The starting design is an 86-residue minibinder that lays its first and third helices against the target, a CobW C-terminal domain-containing protein from Deinococcus.

Target sequence: MISVSRTSALSTPNRRKSFTLEADQCLSLWGWQALTERIVTRPGHVLRVKGHLSLDAHPERLLVQAVRDVMTIEPTGQPRDNTCQLVVIGRDLNPSEEREFFARALTFQPSNPLARTGVAAER

Starting design: MSNFEEVLERLGLYMNELFSELQDEEFGPEEFREALKEFKADYKEMEKDLSGEKRKKVRRQVRNFMQLVMIFFRFRFGREEEEEEE

Modelled complex:
């Protein structure tokens, strides 16, 4: 009697993916916050990020690097060019989902000051 | 909904408020430094009941936030604040 064996999970190829988030516009401050939170809460998914950002509220081009859930950002001293380009390397990431998130984050803003304070919603 | 996710949401709302204050021309460096002091005390209170691993993540998000805030602060308030630290 020959036992039926499943395809081994060990035969799964490397799931690391490299893709680029790009925009020909600035990222909002609130979008920056959402992006960093997404990285911090998904350990092991984002392995490395490298690139640059232009933020709406800051006139300098910003250099961004991340390794796992630690991100650094620093000014380049050059004027922003109103573009963003981030190369992302990660595991178990869907590039379409990440690009869709990034596209929304570009213009993310708090639209309701009462919701932002959170007092009534926290009851 | 974990307590951790609630803490991150509250932290995010708080940080958004600070960014709004940084954009407010009526806020000077003294008022902003006081707001940062209050923020630092408040996030530590928010993280009190979290496990050590989850507190690390909160602190990393705060660090990400503070890096950007200090870039904005130095640019807006300039070299005068750097000299005053001495």
């Amino acid at each position: 009697m020959i036992s039926v064996s499943r395809t081994s999970a060990l035969s799964t190829p490397n799931r690391r993916k490299s893709f680029t988030l790009e925009a020909d516009q600035c990222l909002s401050l609130w979008g920056w916050q959402a992006l960093t939170e997404r990285i911090v809460t998904r350990p092991g998914h984002v392995l490395r990020v490298k690139g640059h950002l232009s933020l709406d509220a800051h006139p300098e081009r910003l250099l961004v690097q991340a390794v796992r859930d630690v991100m650094t950002i620093e000014p380049t001293g050059q004027p922003r060019d109103n573009t963003c380009q981030l190369v992302v390397i990660g595991r178990d990431l869907n590039p379409s989902e990440e690009r869709e998130f990034f596209a929304r984050a570009l213009t993310f803003q708090p639209s309701n000051p009462l919701a932002r304070t959170g007092v009534a919603a926290e009851r | 909904m974990s307590n951790f996710e609630e803490v991150l949401e509250r932290l995010g709302l708080y940080m958004n408020e600070l960014f709004s204050e940084l954009q407010d021309e009526e806020f000077g460096p003294e008022e902003f430094r006081e707001a940062l002091k209050e923020f630092k005390a408040d996030y530590k209170e928010m993280e009190k009941d979290l496990s050590g691993e989850k507190r690390k993540k909160v602190r990393r998000q705060v660090r990400n936030f503070m890096q950007l805030v200090m870039i904005f602060f130095r640019f807006r308030f300039g070299r005068e604040e750097e000299e005053e630290e001495e």

Binder helix 1 runs along the target helix bearing L29, W30, Q33, E37 and T41. Binder helix 3 meets the same helix at W32, T36 and V40, and reaches target D69 to P75 and A57 to E60. All structures and outcomes here are computed by a structural model, plausible but unconfirmed by experiment.

Trial 1 replaces L with P at position 8, in helix 1, where the leucine rests against target E37. The predicted effect is strongly negative. Proline makes no steady contact, the binder shifts, and binder F4 leaves target T41. Lacking a backbone NH, proline probably distorts the helix.

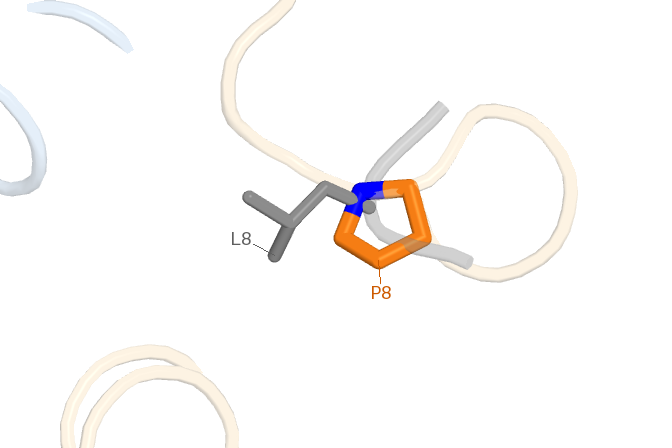
L to P at position 8, with the old binder laid onto the new pose and no target residue close enough to draw; close-ups show old side chains in gray, new ones in orange and target residues in blue. The close-ups each come from a single predicted structure, whose polar contacts are dashed; a bond that most other predictions lack is treated as absent in the text.

Trial 2 changes Q to F at position 23, a helix 1 residue that just grazes target A57. Computed binding goes down sharply. The ring lies against target L29 and A57, but binder M8's forerunner L8 loses target E37 and binder L68 loses target W32. The added bulk may disturb the fit elsewhere.

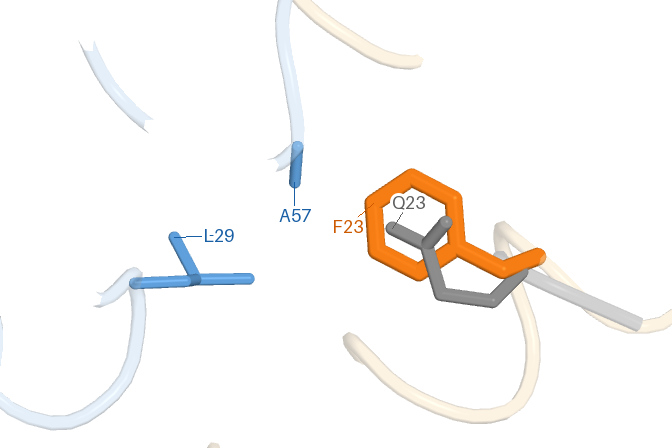
Q to F at position 23, with target L29 and A57.

Trial 3 combines R to I at position 10, E to D at 17 and N to G at 64. Only N64, in helix 3, has a steady contact, with target T36. The variant is far inferior by the score. The pose moves, G64 merely brushes target W32, and binder Q61 loses its hydrogen bond to target T36. Glycine may loosen the helix, though the other replacements could share the blame.

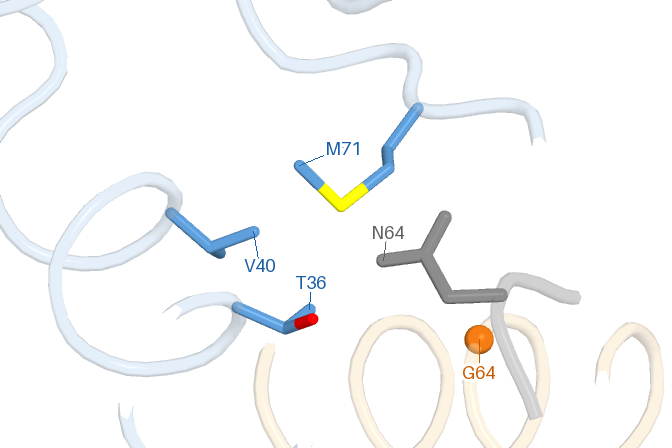
N to G at position 64, with target T36, V40 and M71.

Trial 4 pairs E to Q at position 17, away from the interface, with I to W at 71, where helix 3 meets target H58, I73, E74 and P75. The pair is predicted to be severely damaging. The model cannot place this binder with confidence, so an oversized tryptophan is only a plausible explanation.

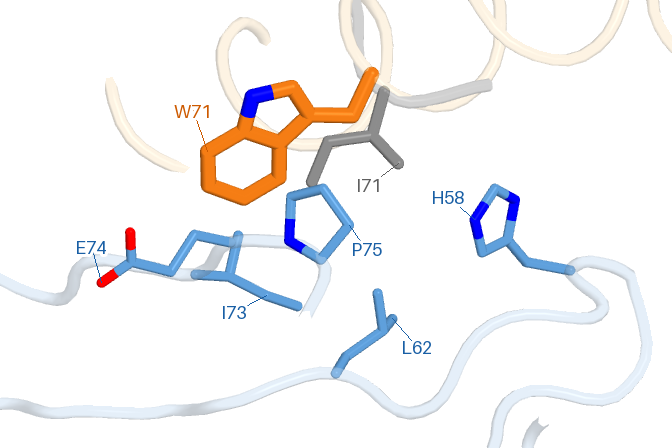
I to W at position 71, with the variant laid onto the earlier pose beside target H58, L62, I73, E74 and P75.

Trial 5 makes L to M at position 8, next to target E37, and I to V at 71, in the patch between target H58 and P75. The predicted effect is positive, and this becomes the working design. M8 keeps the E37 contact, while V71 retains H58 and P75. Flexible methionine or smaller valine may fit more easily, but their contributions cannot be separated.

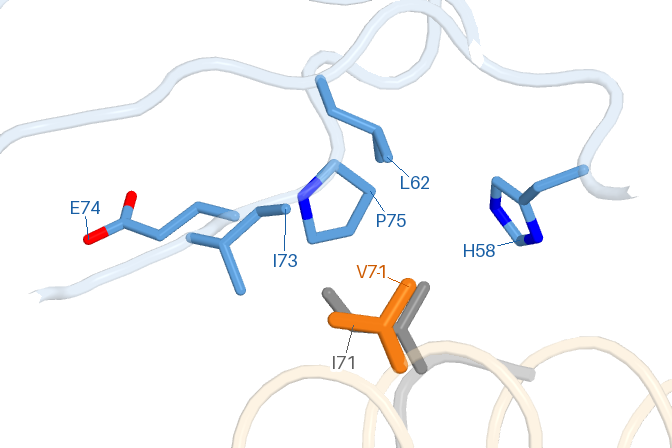
I to V at position 71, with target H58, L62, I73, E74 and P75.

Trial 6 brings L to Y at position 13, L to T at 68 and F to L at 72. L13 has no steady partner, L68 touches target W32 and L55, and F72 touches target L29, A57 and H58. Computed binding goes up, and all three are carried forward. In a shifted pose, Y13 skims target L114 and A115, T68 hydrogen-bonds to target W32, and L72 keeps its predecessor's partners. Smaller side chains may let helix 3 settle better, although the gain belongs to the group.

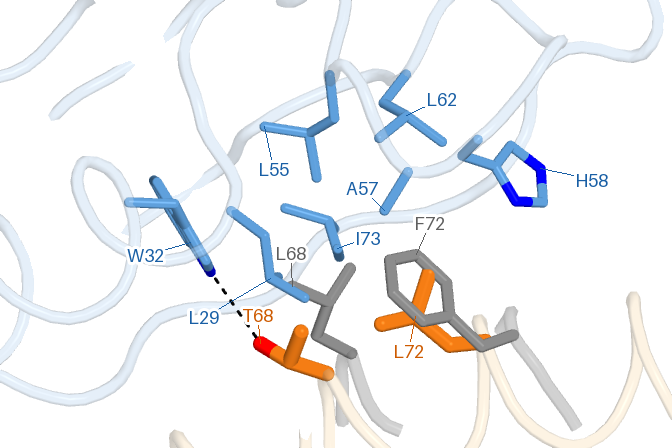
L to T at position 68 and F to L at 72, with target L29, W32, L55, A57, H58, L62 and I73.

Trial 7 changes R to M at position 60, where helix 3's arginine touches target V40 and forms a salt bridge with target D69. This is predicted to be neutral, and R60 stays. Methionine keeps both neighbors and adds target V70, so nonpolar contact may offset the lost charge pair.

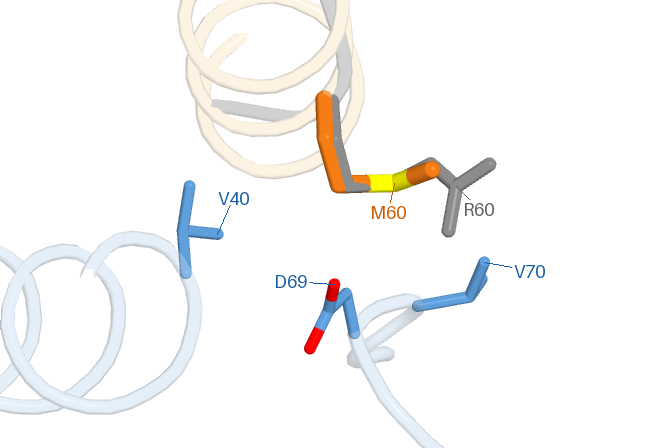
R to M at position 60, with target V40, D69 and V70.

Trial 8 joins Q to A at position 23, Q to H at 61 and L to N at 72. Q23 lies at the fringe, Q61 hydrogen-bonds to target T36, and L72 sits against target L29, A57 and H58. The set is predicted to be highly deleterious. A23 has no steady contact, H61 lacks the hydrogen bond, and N72 only skims its neighbors. Any of these losses could contribute.

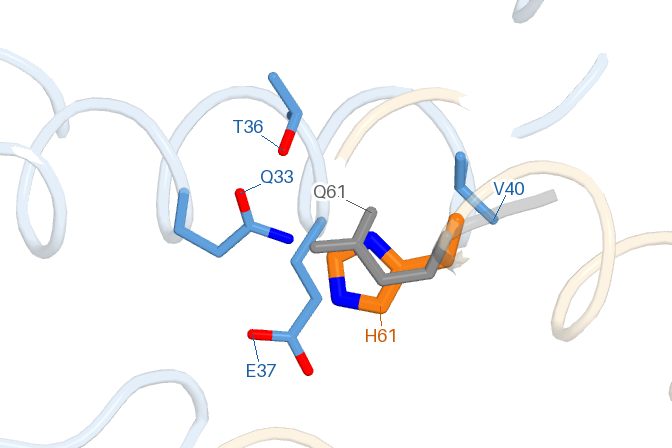
Q to H at position 61, with target Q33, T36, E37 and V40.

Trial 9 makes Y to A at position 13, Q to M at 67 and L to D at 72. Y13 lightly touches target L114 and A115, Q67 hydrogen-bonds to the backbone of target I73, and L72 covers the patch by target L29. Computed binding falls steeply. The pose shifts, A13 meets target P110, M67 cannot make the backbone bond, and D72 holds only target H58, through packing and a hydrogen bond. A charge beside a largely nonpolar patch is one possible cost.

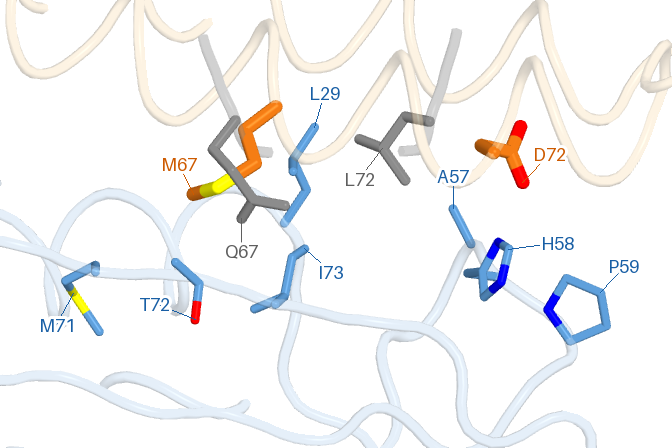
Q to M at position 67 and L to D at 72, with target L29, A57, H58, P59, M71, T72 and I73.

Trial 10 couples D to S at position 42, a helix 2 site without steady target contact, with Q to Y at 61, which touches target T36 and E37. The result is inferior by the score. Y61 reaches target V40 and hydrogen-bonds to target Q33 instead of T36. As with histidine, losing the T36 bond may matter, though neither replacement is tested alone.

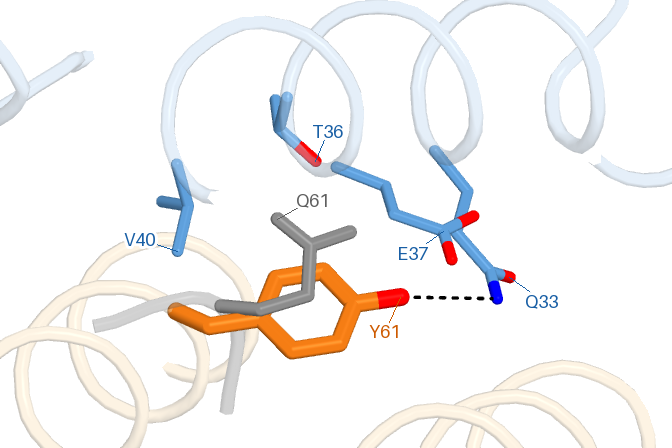
Q to Y at position 61, with target Q33, T36, E37 and V40.

Trial 11 replaces F with K at position 19, where helix 1 presses a ring against target L29, W30 and Q33. The predicted effect is large and negative. Lysine still reaches L29 and W30 and even hydrogen-bonds to Q33, but a slender, charged chain probably covers this hydrophobic surface poorly.

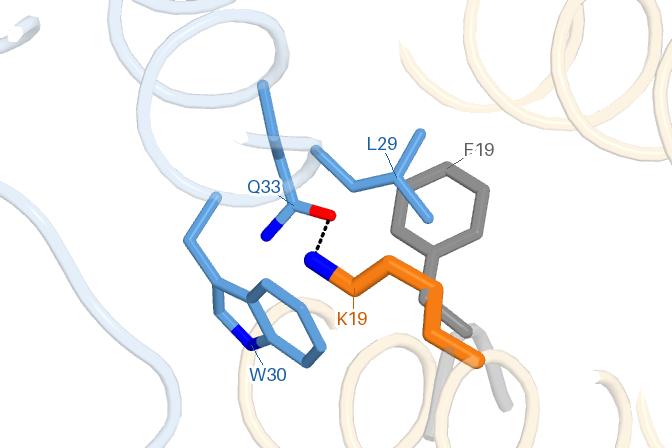
F to K at position 19, with target L29, W30 and Q33.

Trial 12 changes R to Y at position 63, in helix 3, at the edge of target V70. It is predicted to be tolerated, with no clear gain, so R63 remains. Tyrosine makes fuller contact with V70, which apparently counts for little at this rim.

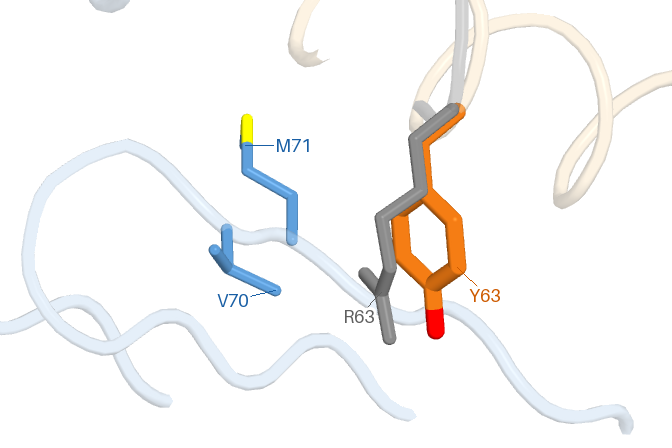
R to Y at position 63, with target V70 and M71.

Trial 13 makes N to Q at position 16, a helix 1 residue resting on target W30. The replacement is predicted to be advantageous and enters the working design. Q16 keeps W30, adds target P110 and N112, and hydrogen-bonds to target S111 and the backbones of S111 and N112. Binder Y13 also engages this loop, and the backbone of binder G12 bonds to target Q33. One extra methylene seems to bring the amide within reach of the loop.

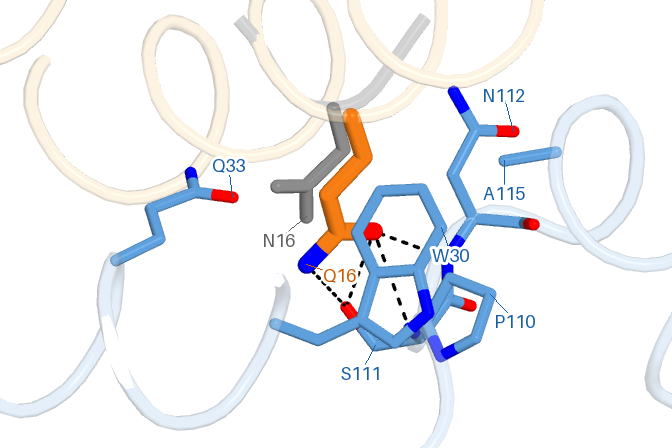
N to Q at position 16, with target W30, Q33, P110, S111, N112 and A115.

Trial 14 swaps R for K at position 10, which has no steady target contact. Computed binding is essentially unchanged, and R10 is kept. Lysine likewise stays off the target and preserves the charge, which likely explains the indifference.

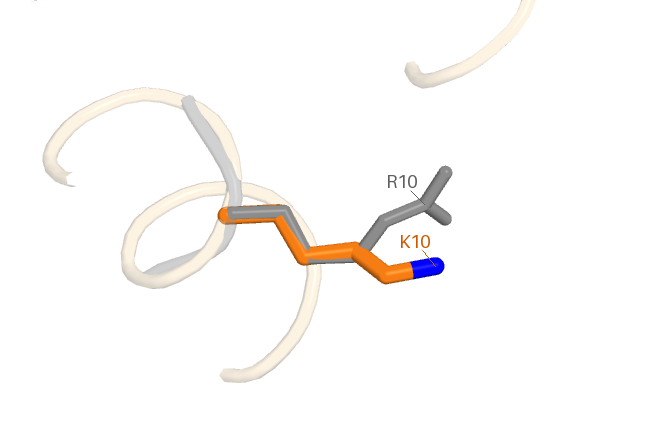
R to K at position 10, with no target residue close enough to draw.

Trial 15 changes M to G at position 15, in helix 1, which only brushes target Q33. This is predicted to be very damaging. Glycine stays near Q33, but binder Y13 and Q16 lose contacts with target N112, and binder S20 leaves target A115. Methionine may help hold the helix in position against the loop.

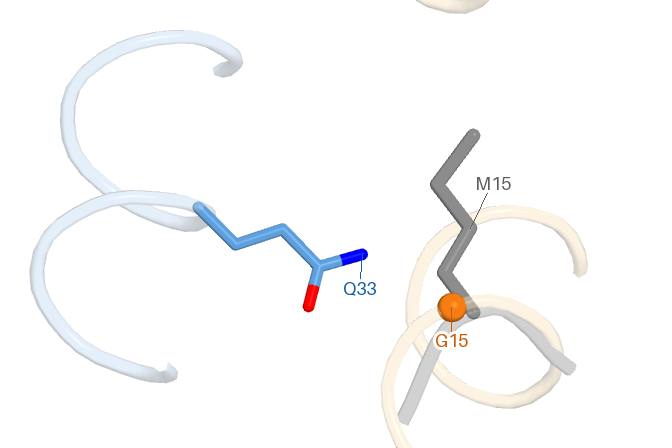
M to G at position 15, with target Q33.

Trial 16 combines M to I at position 15, beside target Q33, with R to K at 63, which now leans on target V70. The predicted effect is negative. I15 touches Q33 more fully, but K63 leaves V70, and binder Y13 loses target S111 and N112. Branched isoleucine, like glycine, may support helix 1 less well than methionine, although the lysine could also contribute.

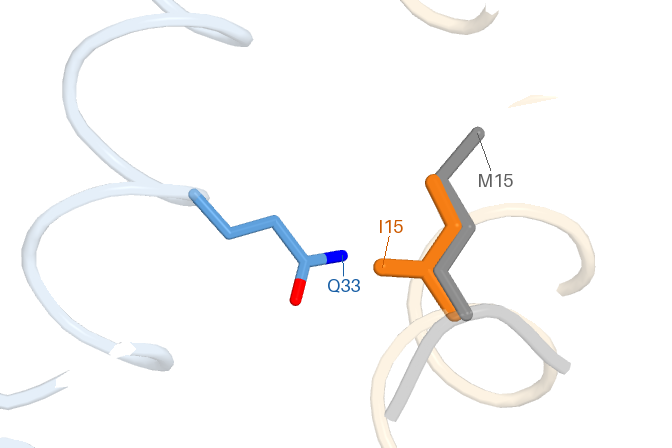
M to I at position 15, with target Q33.

The best design is the one from trial 13, carrying M8, Y13, Q16, T68, V71 and L72. It is far superior to the start by the score, and its interface is predicted with confidence.

Final design: MSNFEEVMERLGYYMQELFSELQDEEFGPEEFREALKEFKADYKEMEKDLSGEKRKKVRRQVRNFMQTVMVLFRFRFGREEEEEEE

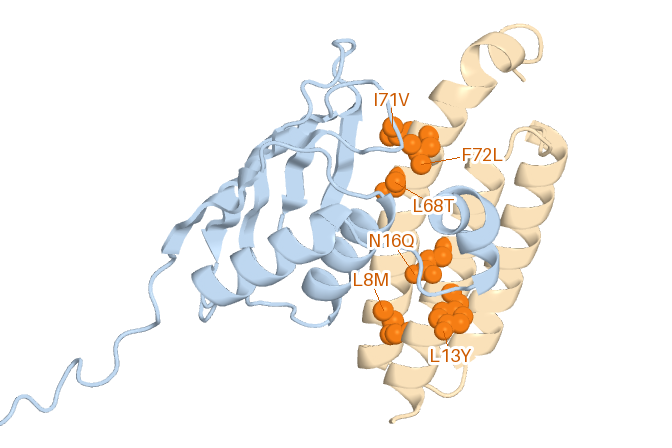
The final complex, with the target in pale blue, the binder in pale orange and side chains that differ from the start as orange spheres.

For this target, the predictions favor a helix 1 with aromatic F19 over target L29 and W30, and Q16 long enough to hydrogen-bond to the target loop at S111 and N112. Binder Y13 joins that loop, M15 appears to support the arrangement, and F4 and M8 rest on target T41 and E37. On helix 3, they favor amides at binder positions 61, 64 and 67, bonding to target T36 and the backbone of target D69, M71 and I73. Compact side chains follow, with T68 bonding to target W32 and nonpolar V71 and L72 against target P75, L29 and H58. Binder positions 10, 60 and 63 allow some variation.

The predictions disfavor proline at binder position 8, glycine at 15, lysine at 19 and phenylalanine at 23. On weaker evidence from combined replacements, they also disfavor isoleucine at 15, rings at 61, glycine at 64, tryptophan at 71 and polar or charged side chains at 72.